The target was steroid delta-isomerase from Pseudomonadota.

Target sequence: MDTAHKIKVVNQYIQAVSTLDLDLIREIYASNATVEDPVGSPRHEGIDAILAFYGRIKGVGVTLALKDTPKCAGNAVAFPFTATIGPTVMDIIDVFEFNEDGKVLSMKAYWGPENRK

Starting nanobody, numbered sequentially along the chain: EVQLVESGGGVVQPGGSLRLSCAASGFTSSKYNDYWYRQAAGIERELIAAITSEGRTNYVDSVKGRFTISRDNSENTMYLQMNSLRAEDTGLYYCARVAVSTDKGVLTLGRRSWGQGTLVTVSS

Co-folded model of the target and the binder:
Amino acid sequence: MDTAHKIKVVNQYIQAVSTLDLDLIREIYASNATVEDPVGSPRHEGIDAILAFYGRIKGVGVTLALKDTPKCAGNAVAFPFTATIGPTVMDIIDVFEFNEDGKVLSMKAYWGPENRK
Amino acid sequence: EVQLVESGGGVVQPGGSLRLSCAASGFTSSKYNDYWYRQAAGIERELIAAITSEGRTNYVDSVKGRFTISRDNSENTMYLQMNSLRAEDTGLYYCARVAVSTDKGVLTLGRRSWGQGTLVTVSS
Repeated sequence: MDTAHKIKVVNQYIQAVSTLDLDLIREIYASNATVEDPVGSPRHEGIDAILAFYGRIKGVGVTLALKDTPKCAGNAVAFPFTATIGPTVMDIIDVFEFNEDGKVLSMKAYWGPENRK
Repeated sequence: EVQLVESGGGVVQPGGSLRLSCAASGFTSSKYNDYWYRQAAGIERELIAAITSEGRTNYVDSVKGRFTISRDNSENTMYLQMNSLRAEDTGLYYCARVAVSTDKGVLTLGRRSWGQGTLVTVSS
């Protein structure tokens, strides 16, 4: 998997979530993708469930900011960022795993109450 | 020093229209994501509209089709055209701006800058 493509998708993701862009979210994910956010919670399976999840975030107004450069390995990229929801700022690491078509097939978000700022 | 100053708020009857303006000064980046938020009494500030550095516009469902975010070609003034106003649209309206840049191919979003708010009251 091309490193430049993985970085591009991370950039698109940060921008899409931060600007209410569900059409771009649809372009990022494979139709059969899964999202586990946070890890340990029930998975969102398939693009319809994923868009419903991001649609709920859209109504809340989450904004994202990268804390450091994304780290690429194999068919995956991990990236540290903050998510801001009203007065709350959370430290999160997401991991994207890509399919052969360069779509995100799996997203896992690592965050929890002990990381709350 | 960066500044955002909202104007154009006021009292309007249901079904009416208002156009909010936000004047930006002191910003040195070339690209921005720009936003409108609103805050009704007793609730948290809500993001309602965004315009991306590429000019794409996005809205929450409660305002989609009624509100339009835009900005002038210089990106020194952004606007919110509000049509078909409802009582639930009453609140303080804030503009916000985030600088967008790319450092070695990695997207960097700056700190969110806030305006002071302009009051919109929709009452019969």

The structures here were all computed, so read every effect on binding as a prediction, not a measurement.

The first trial changed R to A at position 112, in the binder's CDR3. All told, the variant was predicted to bind far more weakly than the starting design. R112 had formed a hydrogen bond to target T63, and with alanine the nanobody could no longer be placed on the target with confidence. I would infer that a methyl group was too little to stand in for a long polar side chain. The starting design remained the template, the best design so far and the basis for the next edit.

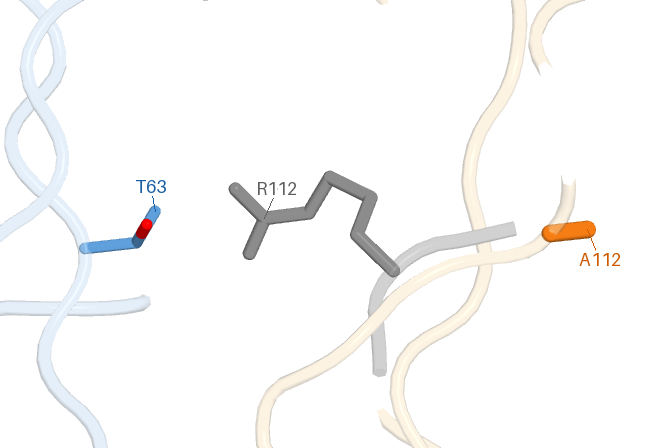
R to A at position 112 beside target T63, with the variant laid onto the template's pose, the old side chain gray, the new one orange and the target residue blue. Throughout, dashed lines are the polar contacts of just the one model drawn; a bond that most other predictions lack is treated as absent in the text.

Trial 2 changed L to F at position 107, also in CDR3. With this variant, binding was expected to decrease sharply relative to the template. L107 had rested against the target's helical residues N11 and I14 while its backbone hydrogen-bonded to N11. The phenylalanine variant gave no reliable model of the complex. Perhaps the rigid ring was too bulky for a spot where the main chain lay so close to the helix. Leucine stayed.

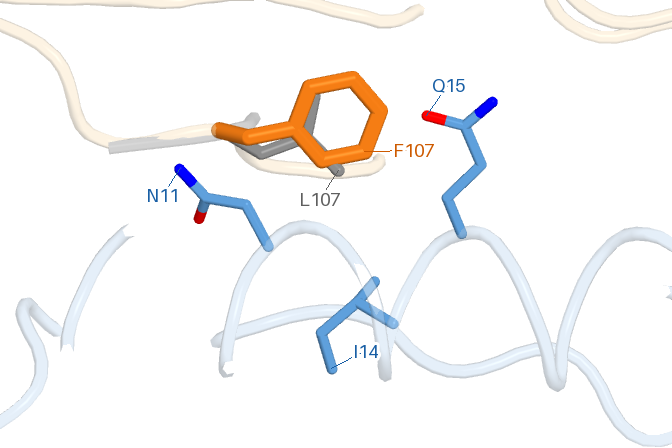
L to F at position 107, with target N11, I14 and Q15.

Trial 3 changed L to I at position 107. Predicted binding after this edit was stronger, and the variant became the template. Isoleucine preserved the backbone hydrogen bond to target N11 and the packing against N11 and I14, while S53 in the binder's CDR2 gained a hydrogen bond to target Q15. Since the partners of position 107 were unchanged, its contacts alone did not explain the gain. Isoleucine has leucine's volume but branches nearer the backbone, which may have seated the loop more favorably.

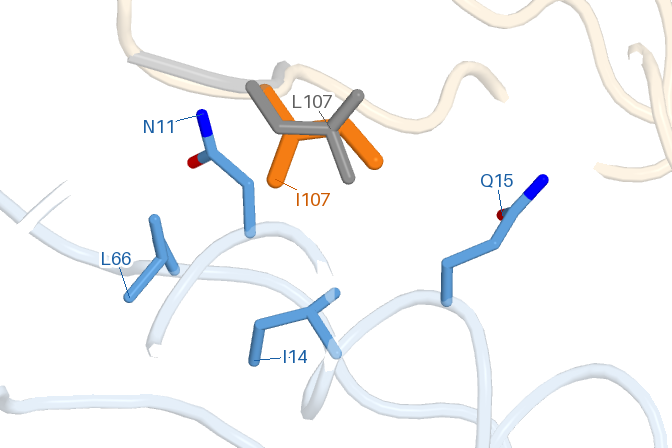
L to I at position 107, with target N11, I14, Q15 and L66.

Trial 4 changed N to D at position 58, in CDR2. Think of this edit as a large downgrade to predicted binding. The binder's N58 had hydrogen-bonded to the backbone of target T19 and lain against L20 and D21; with aspartate, no convincing binding arrangement emerged. Aspartate has nearly the same shape, but it lacks the amide's hydrogen-bond donor and would bring a negative charge up to target D21. Either could have been responsible, and the edit was dropped.

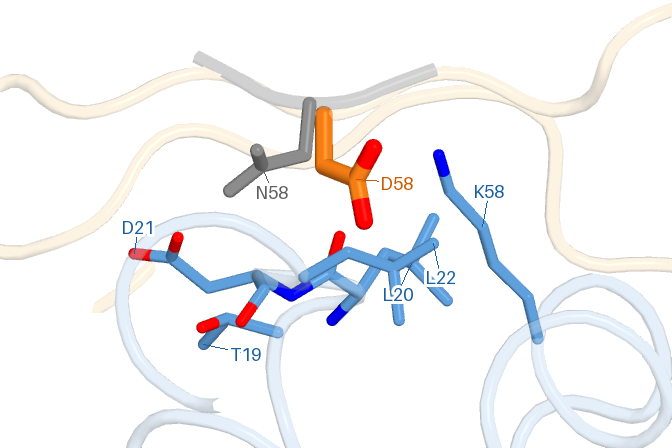
N to D at position 58, laid onto the template's pose, with target T19, L20, D21, L22 and K58.

Trial 5 combined Y to S at position 35, in CDR1, with R to H at position 56, in CDR2. All told, the variant was modelled as binding far more weakly, and neither edit was kept. Y35 had covered target T19 and hydrogen-bonded to the backbone of S18, while R56 had made a salt bridge with target D21. The variant's position on the target was uncertain. Serine lacks tyrosine's reach and histidine is mostly uncharged, so both edits were plausible causes, and this trial could not separate them.

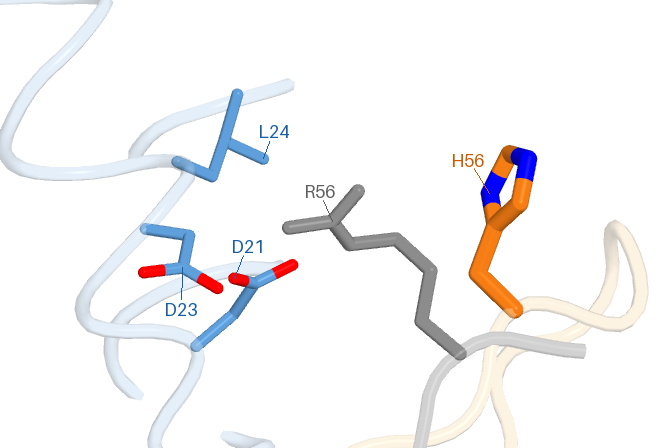
R to H at position 56, with target D21, D23 and L24.

Trial 6 changed N to L at position 33, in CDR1. Once leucine was in place, binding was expected to fall far below that of the template. N33 had made a hydrogen bond to target Q15 and leaned on T19, and the variant yielded no trustworthy complex to compare. Leucine is of similar size but its side chain cannot hydrogen-bond, which suggested that this site preferred a compact polar group. Asparagine was retained.

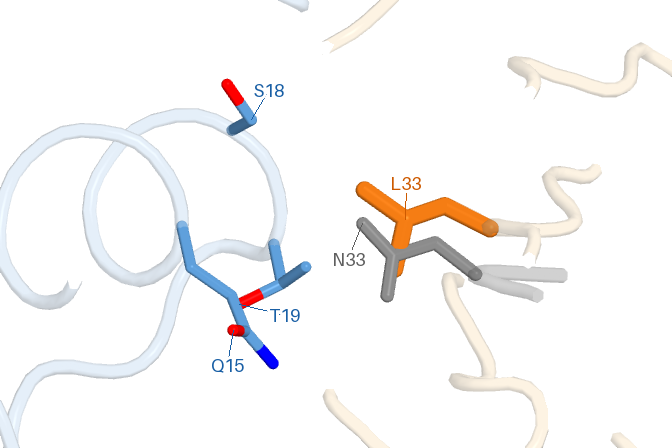
N to L at position 33, with target Q15, S18 and T19.

Trial 7 paired N to G at position 33 with N to D at position 58. Computed binding after these edits was far weaker, so the template stood. No dependable placement was found. Glycine removed the side chain that had met target Q15 and T19, and aspartate again replaced the amide that had bonded to the T19 backbone. Because the aspartate had been so damaging alone, the trial said little about glycine.

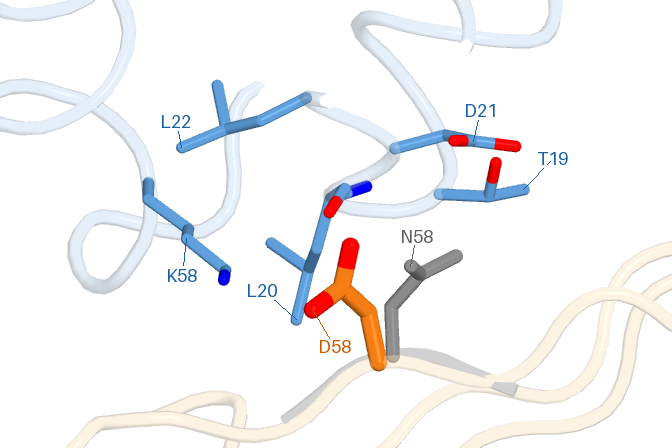
N to D at position 58 in the double variant, laid onto the template's pose, with target T19, L20, D21, L22 and K58.

Trial 8 changed R to Q at position 112. Think of it as a neutral edit for predicted binding. Arginine's hydrogen bond to target T63 gave way to a glancing contact, apparently at little cost. That put the alanine result in a different light: neither the charge nor the hydrogen bond seemed essential, and a reasonably long polar side chain may have been enough. With nothing gained, the template kept R112.

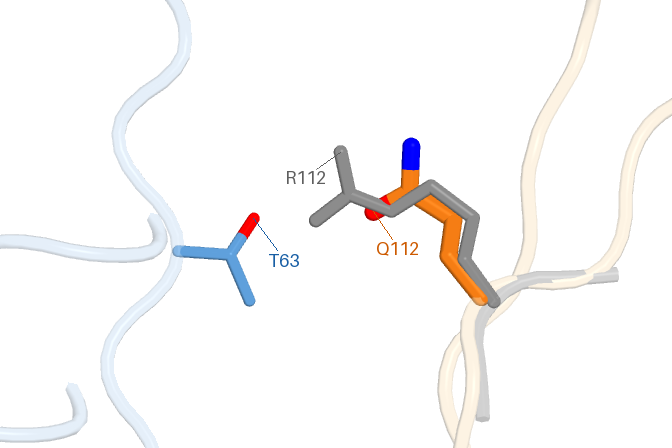
R to Q at position 112, with target T63.

Trial 9 made two CDR3 edits, K to G at position 104 and R to K at position 112. All told, the variant was predicted to bind about as well as the template. Position 104 had no persistent contact with the target as either lysine or glycine, and K112 reproduced the hydrogen bond to target T63. This fitted the idea that position 112 accepted various long polar residues. Neither edit was carried forward.

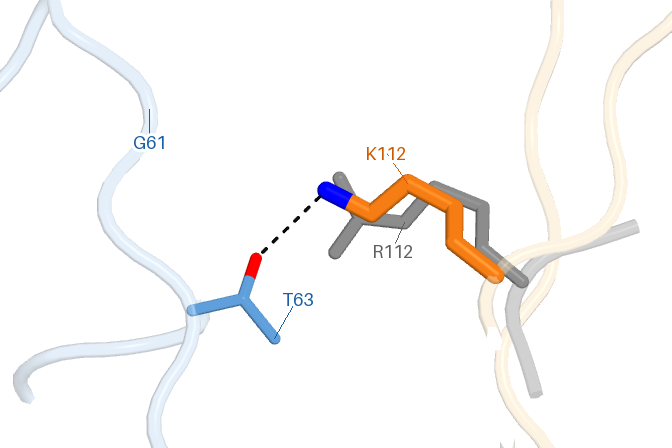
R to K at position 112, with target G61 and T63.

Trial 10 changed V to I at position 106 and T to R at position 108, both in CDR3. With the pair in place, binding was expected to increase, and this variant became the template. V106 had touched P70 in a target loop, and the larger isoleucine reached both T69 and P70. T108 had had no regular partner, whereas arginine just grazed target L66. Elsewhere, the binder's D61 picked up a salt bridge with target K58. The broader packing at 106 was an attractive explanation, but neither edit was tested alone, so the credit belonged to the pair.

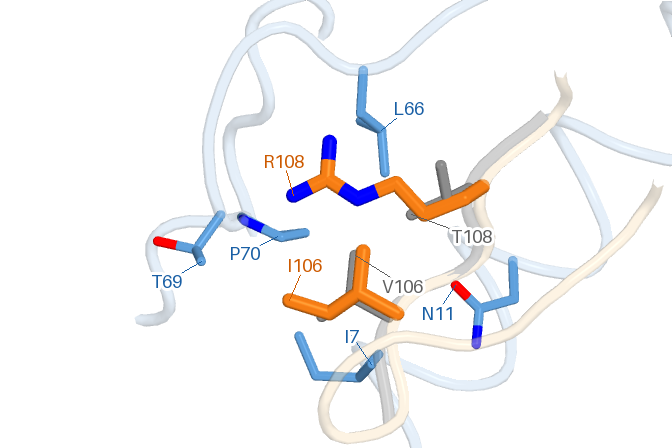
V to I at position 106 and T to R at position 108, with target I7, N11, L66, T69 and P70.

Trial 11 combined N to H at position 58 with G to I at position 105, in CDR3. Predicted binding after these edits was far weaker, and both were discarded. The binder's N58 had fitted against target T19, L20 and D21, and the backbone of G105 had hydrogen-bonded to target N11. The variant settled into no credible orientation. A histidine ring might have spoiled the amide's geometry, or a branched residue might have strained a loop that relied on glycine's flexibility; the result could not distinguish them.

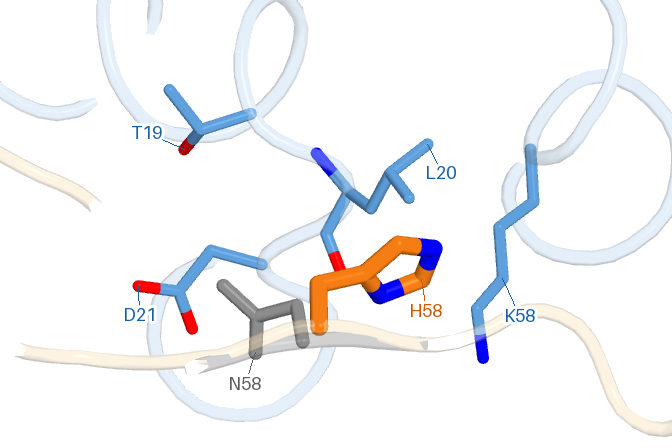
N to H at position 58, laid onto the template's pose, with target T19, L20, D21 and K58.

Trial 12 changed T to S at position 52, in CDR2. Think of this one as an upgrade to predicted binding. Serine sat against target T19 just as threonine had, and the binder's nearby A50, already touching T19, now reached target L20 as well. Removing a methyl group may have let this face of CDR2 settle more snugly onto the end of the target helix and the loop after it. S52 joined the template.

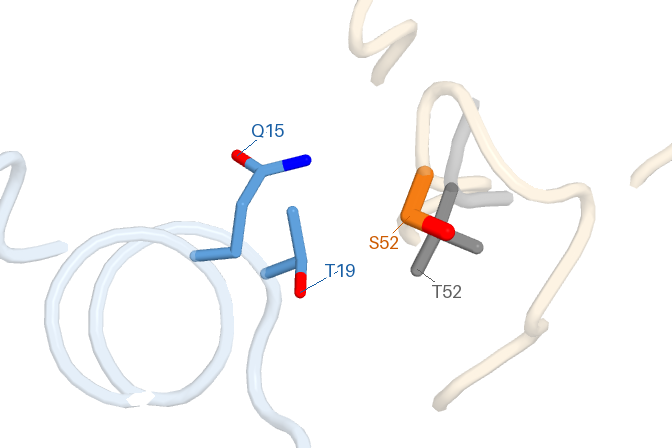
T to S at position 52, with target Q15 and T19.

Trial 13 changed L to Y at position 109, in CDR3. All told, the variant's computed binding was about the same as the template's. Leucine had contacted target I14, whereas tyrosine spread across I14, S18, L64 and A65 and hydrogen-bonded to Q15. Meanwhile the binder's R112 lost its hydrogen bond to target T63. That bond had seemed dispensable in trial 8, so the contacts did not fully explain why the wider footprint brought no benefit. Leucine was kept.

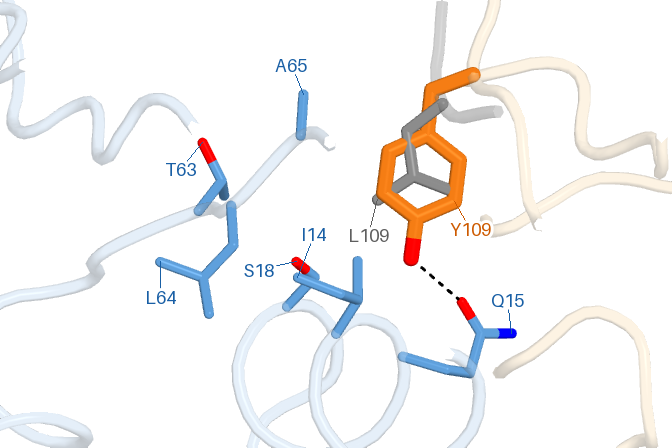
L to Y at position 109, with target I14, Q15, S18, T63, L64 and A65.

Trial 14 changed N to H at position 33. Once histidine was in place, binding was expected to decrease relative to the template. The ring lay against target Q15 and T19, but asparagine's hydrogen bond to Q15 was gone, as were those that the binder's S53 and E54 had made to Q15 in the template. Taken with the leucine result, this suggested that the small amide supported a polar network around Q15 that packing could not replace. The edit was rejected.

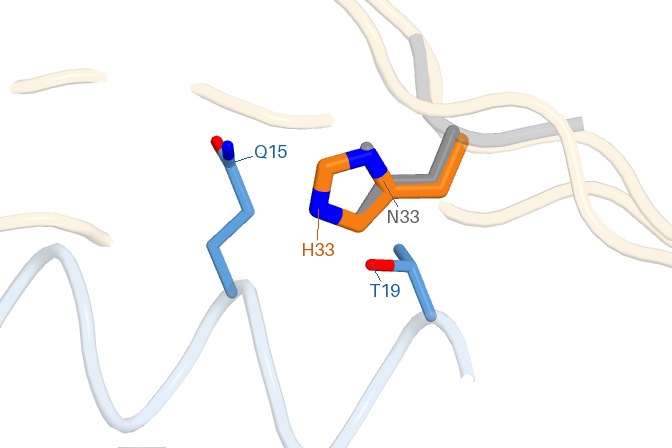
N to H at position 33, with target Q15 and T19.

Trial 15 paired R to K at position 56 with L to I at position 109. Modelled binding after these edits was essentially the same. Lysine maintained the salt bridge with target D21 and also lay against that residue, while isoleucine held on to target I14 and added A65. Each edit preserved the chemistry of its site, a positive charge at one and an aliphatic group at the other, which probably explained the level result. The template was unchanged.

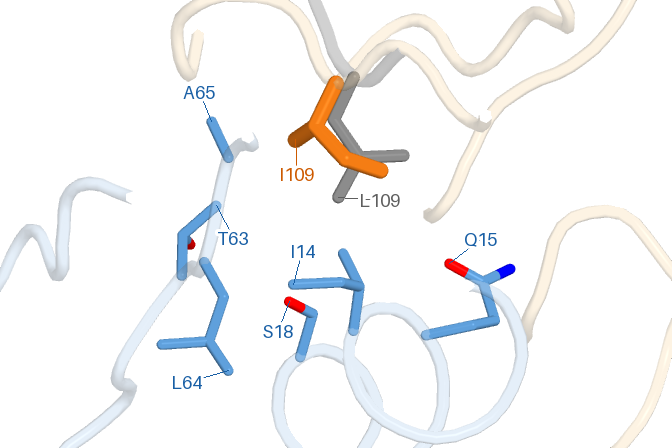
L to I at position 109, with target I14, Q15, S18, T63, L64 and A65.

Trial 16 changed R to E at position 111, in CDR3. Think of the charge reversal as neutral for predicted binding. Neither arginine nor glutamate engaged the target in any sustained way, so the charge presumably had little to act on, even in a loop that supplied much of the interface. R111 stayed in the template.

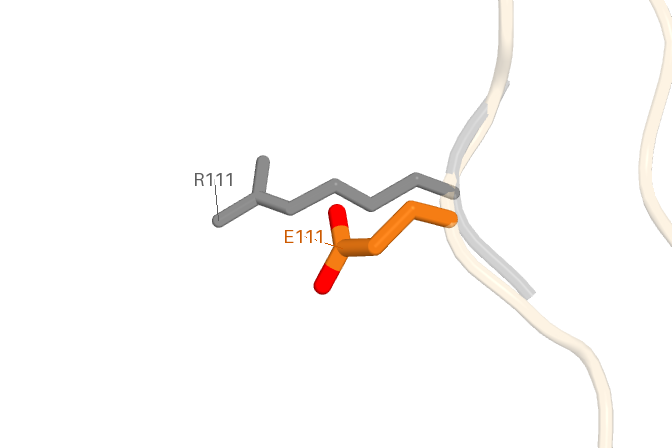
R to E at position 111, with no target residue near enough to be drawn.

Trial 17 changed N to R at position 58. All told, the variant was predicted to bind more weakly, and it was set aside. Arginine stretched along target L20, D21 and D23 and formed salt bridges with the aspartates, but it gave up the hydrogen bond to the backbone of target T19. Every variant that replaced this asparagine had fared worse, so I would infer that its precise fit to the target's main chain mattered more than added charge pairing.

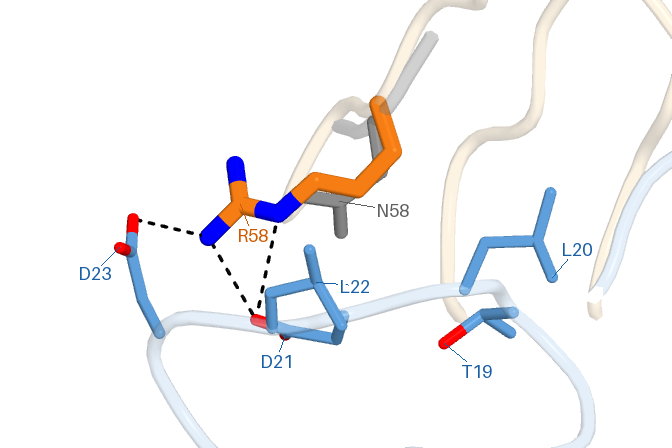
N to R at position 58, with target T19, L20, D21, L22 and D23.

Trial 18 changed Y to S at position 59, in CDR2. With serine there, binding was expected to stay level with the template. Position 59 hydrogen-bonded to target K58 through its own backbone, and that bond survived removal of the ring. The binder's neighboring N58 did lose its bond to the target T19 backbone, a caution that this bond alone could not account for asparagine's value. The edit was not adopted.

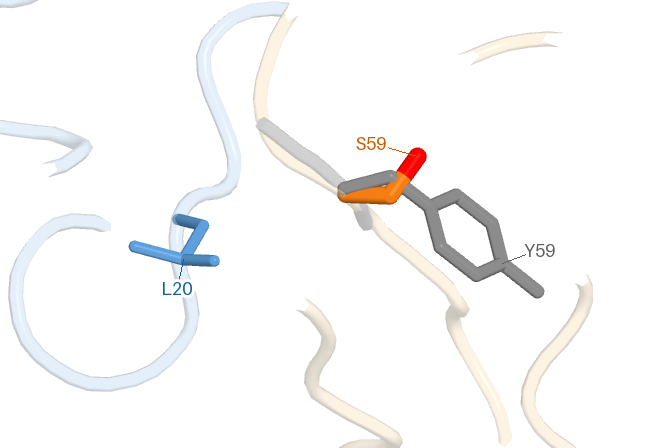
Y to S at position 59, with target L20.

The best design overall was the template from trial 12, carrying T to S at position 52, V to I at position 106, L to I at position 107 and T to R at position 108. It was predicted to bind far more strongly than the starting nanobody, and its interface was modelled with confidence, although the salt bridge from binder D61 seen in trial 10 was not among its contacts.

Final sequence: EVQLVESGGGVVQPGGSLRLSCAASGFTSSKYNDYWYRQAAGIERELIAAISSEGRTNYVDSVKGRFTISRDNSENTMYLQMNSLRAEDTGLYYCARVAVSTDKGIIRLGRRSWGQGTLVTVSS

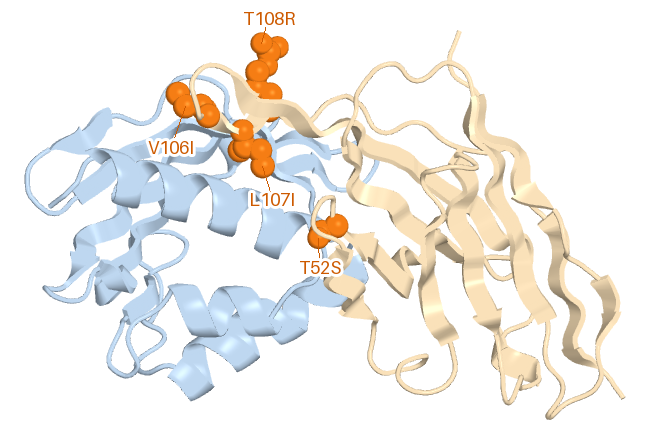
The whole final complex, with the target pale blue, the binder pale orange and the side chains that differ from the start as orange spheres.

Taken together, the predictions favored a binder that gripped the target helix from N11 to T19 and the loop residues L20 and D21 just beyond it. In the binder's CDR1 and CDR2, that meant asparagine at 33, joining S53 and E54 around target Q15, and asparagine at 58 against target T19 to D21. It also meant small residues at 50 and 52, with serine preferred to threonine at 52, alongside framework L47 on target L20 and G61. Tyrosine at 35 and a positive charge at 56 looked worth keeping, though they were only ever removed together.

In CDR3, the predictions favored backbone hydrogen bonds from G105 and I107 to target N11, isoleucine at 107 against target I14, and I106 on target T69 and P70 in combination with R108. Binder position 109 accepted aliphatic or aromatic residues, position 112 accepted long polar ones, and positions 59, 104 and 111 tolerated the edits tried. The things to avoid were phenylalanine at 107, alanine at 112 and replacement of the asparagines at 33 and 58. Extra contacts alone were a poor guide, and the predicted gains came mostly with small changes of shape that left the existing polar contacts intact.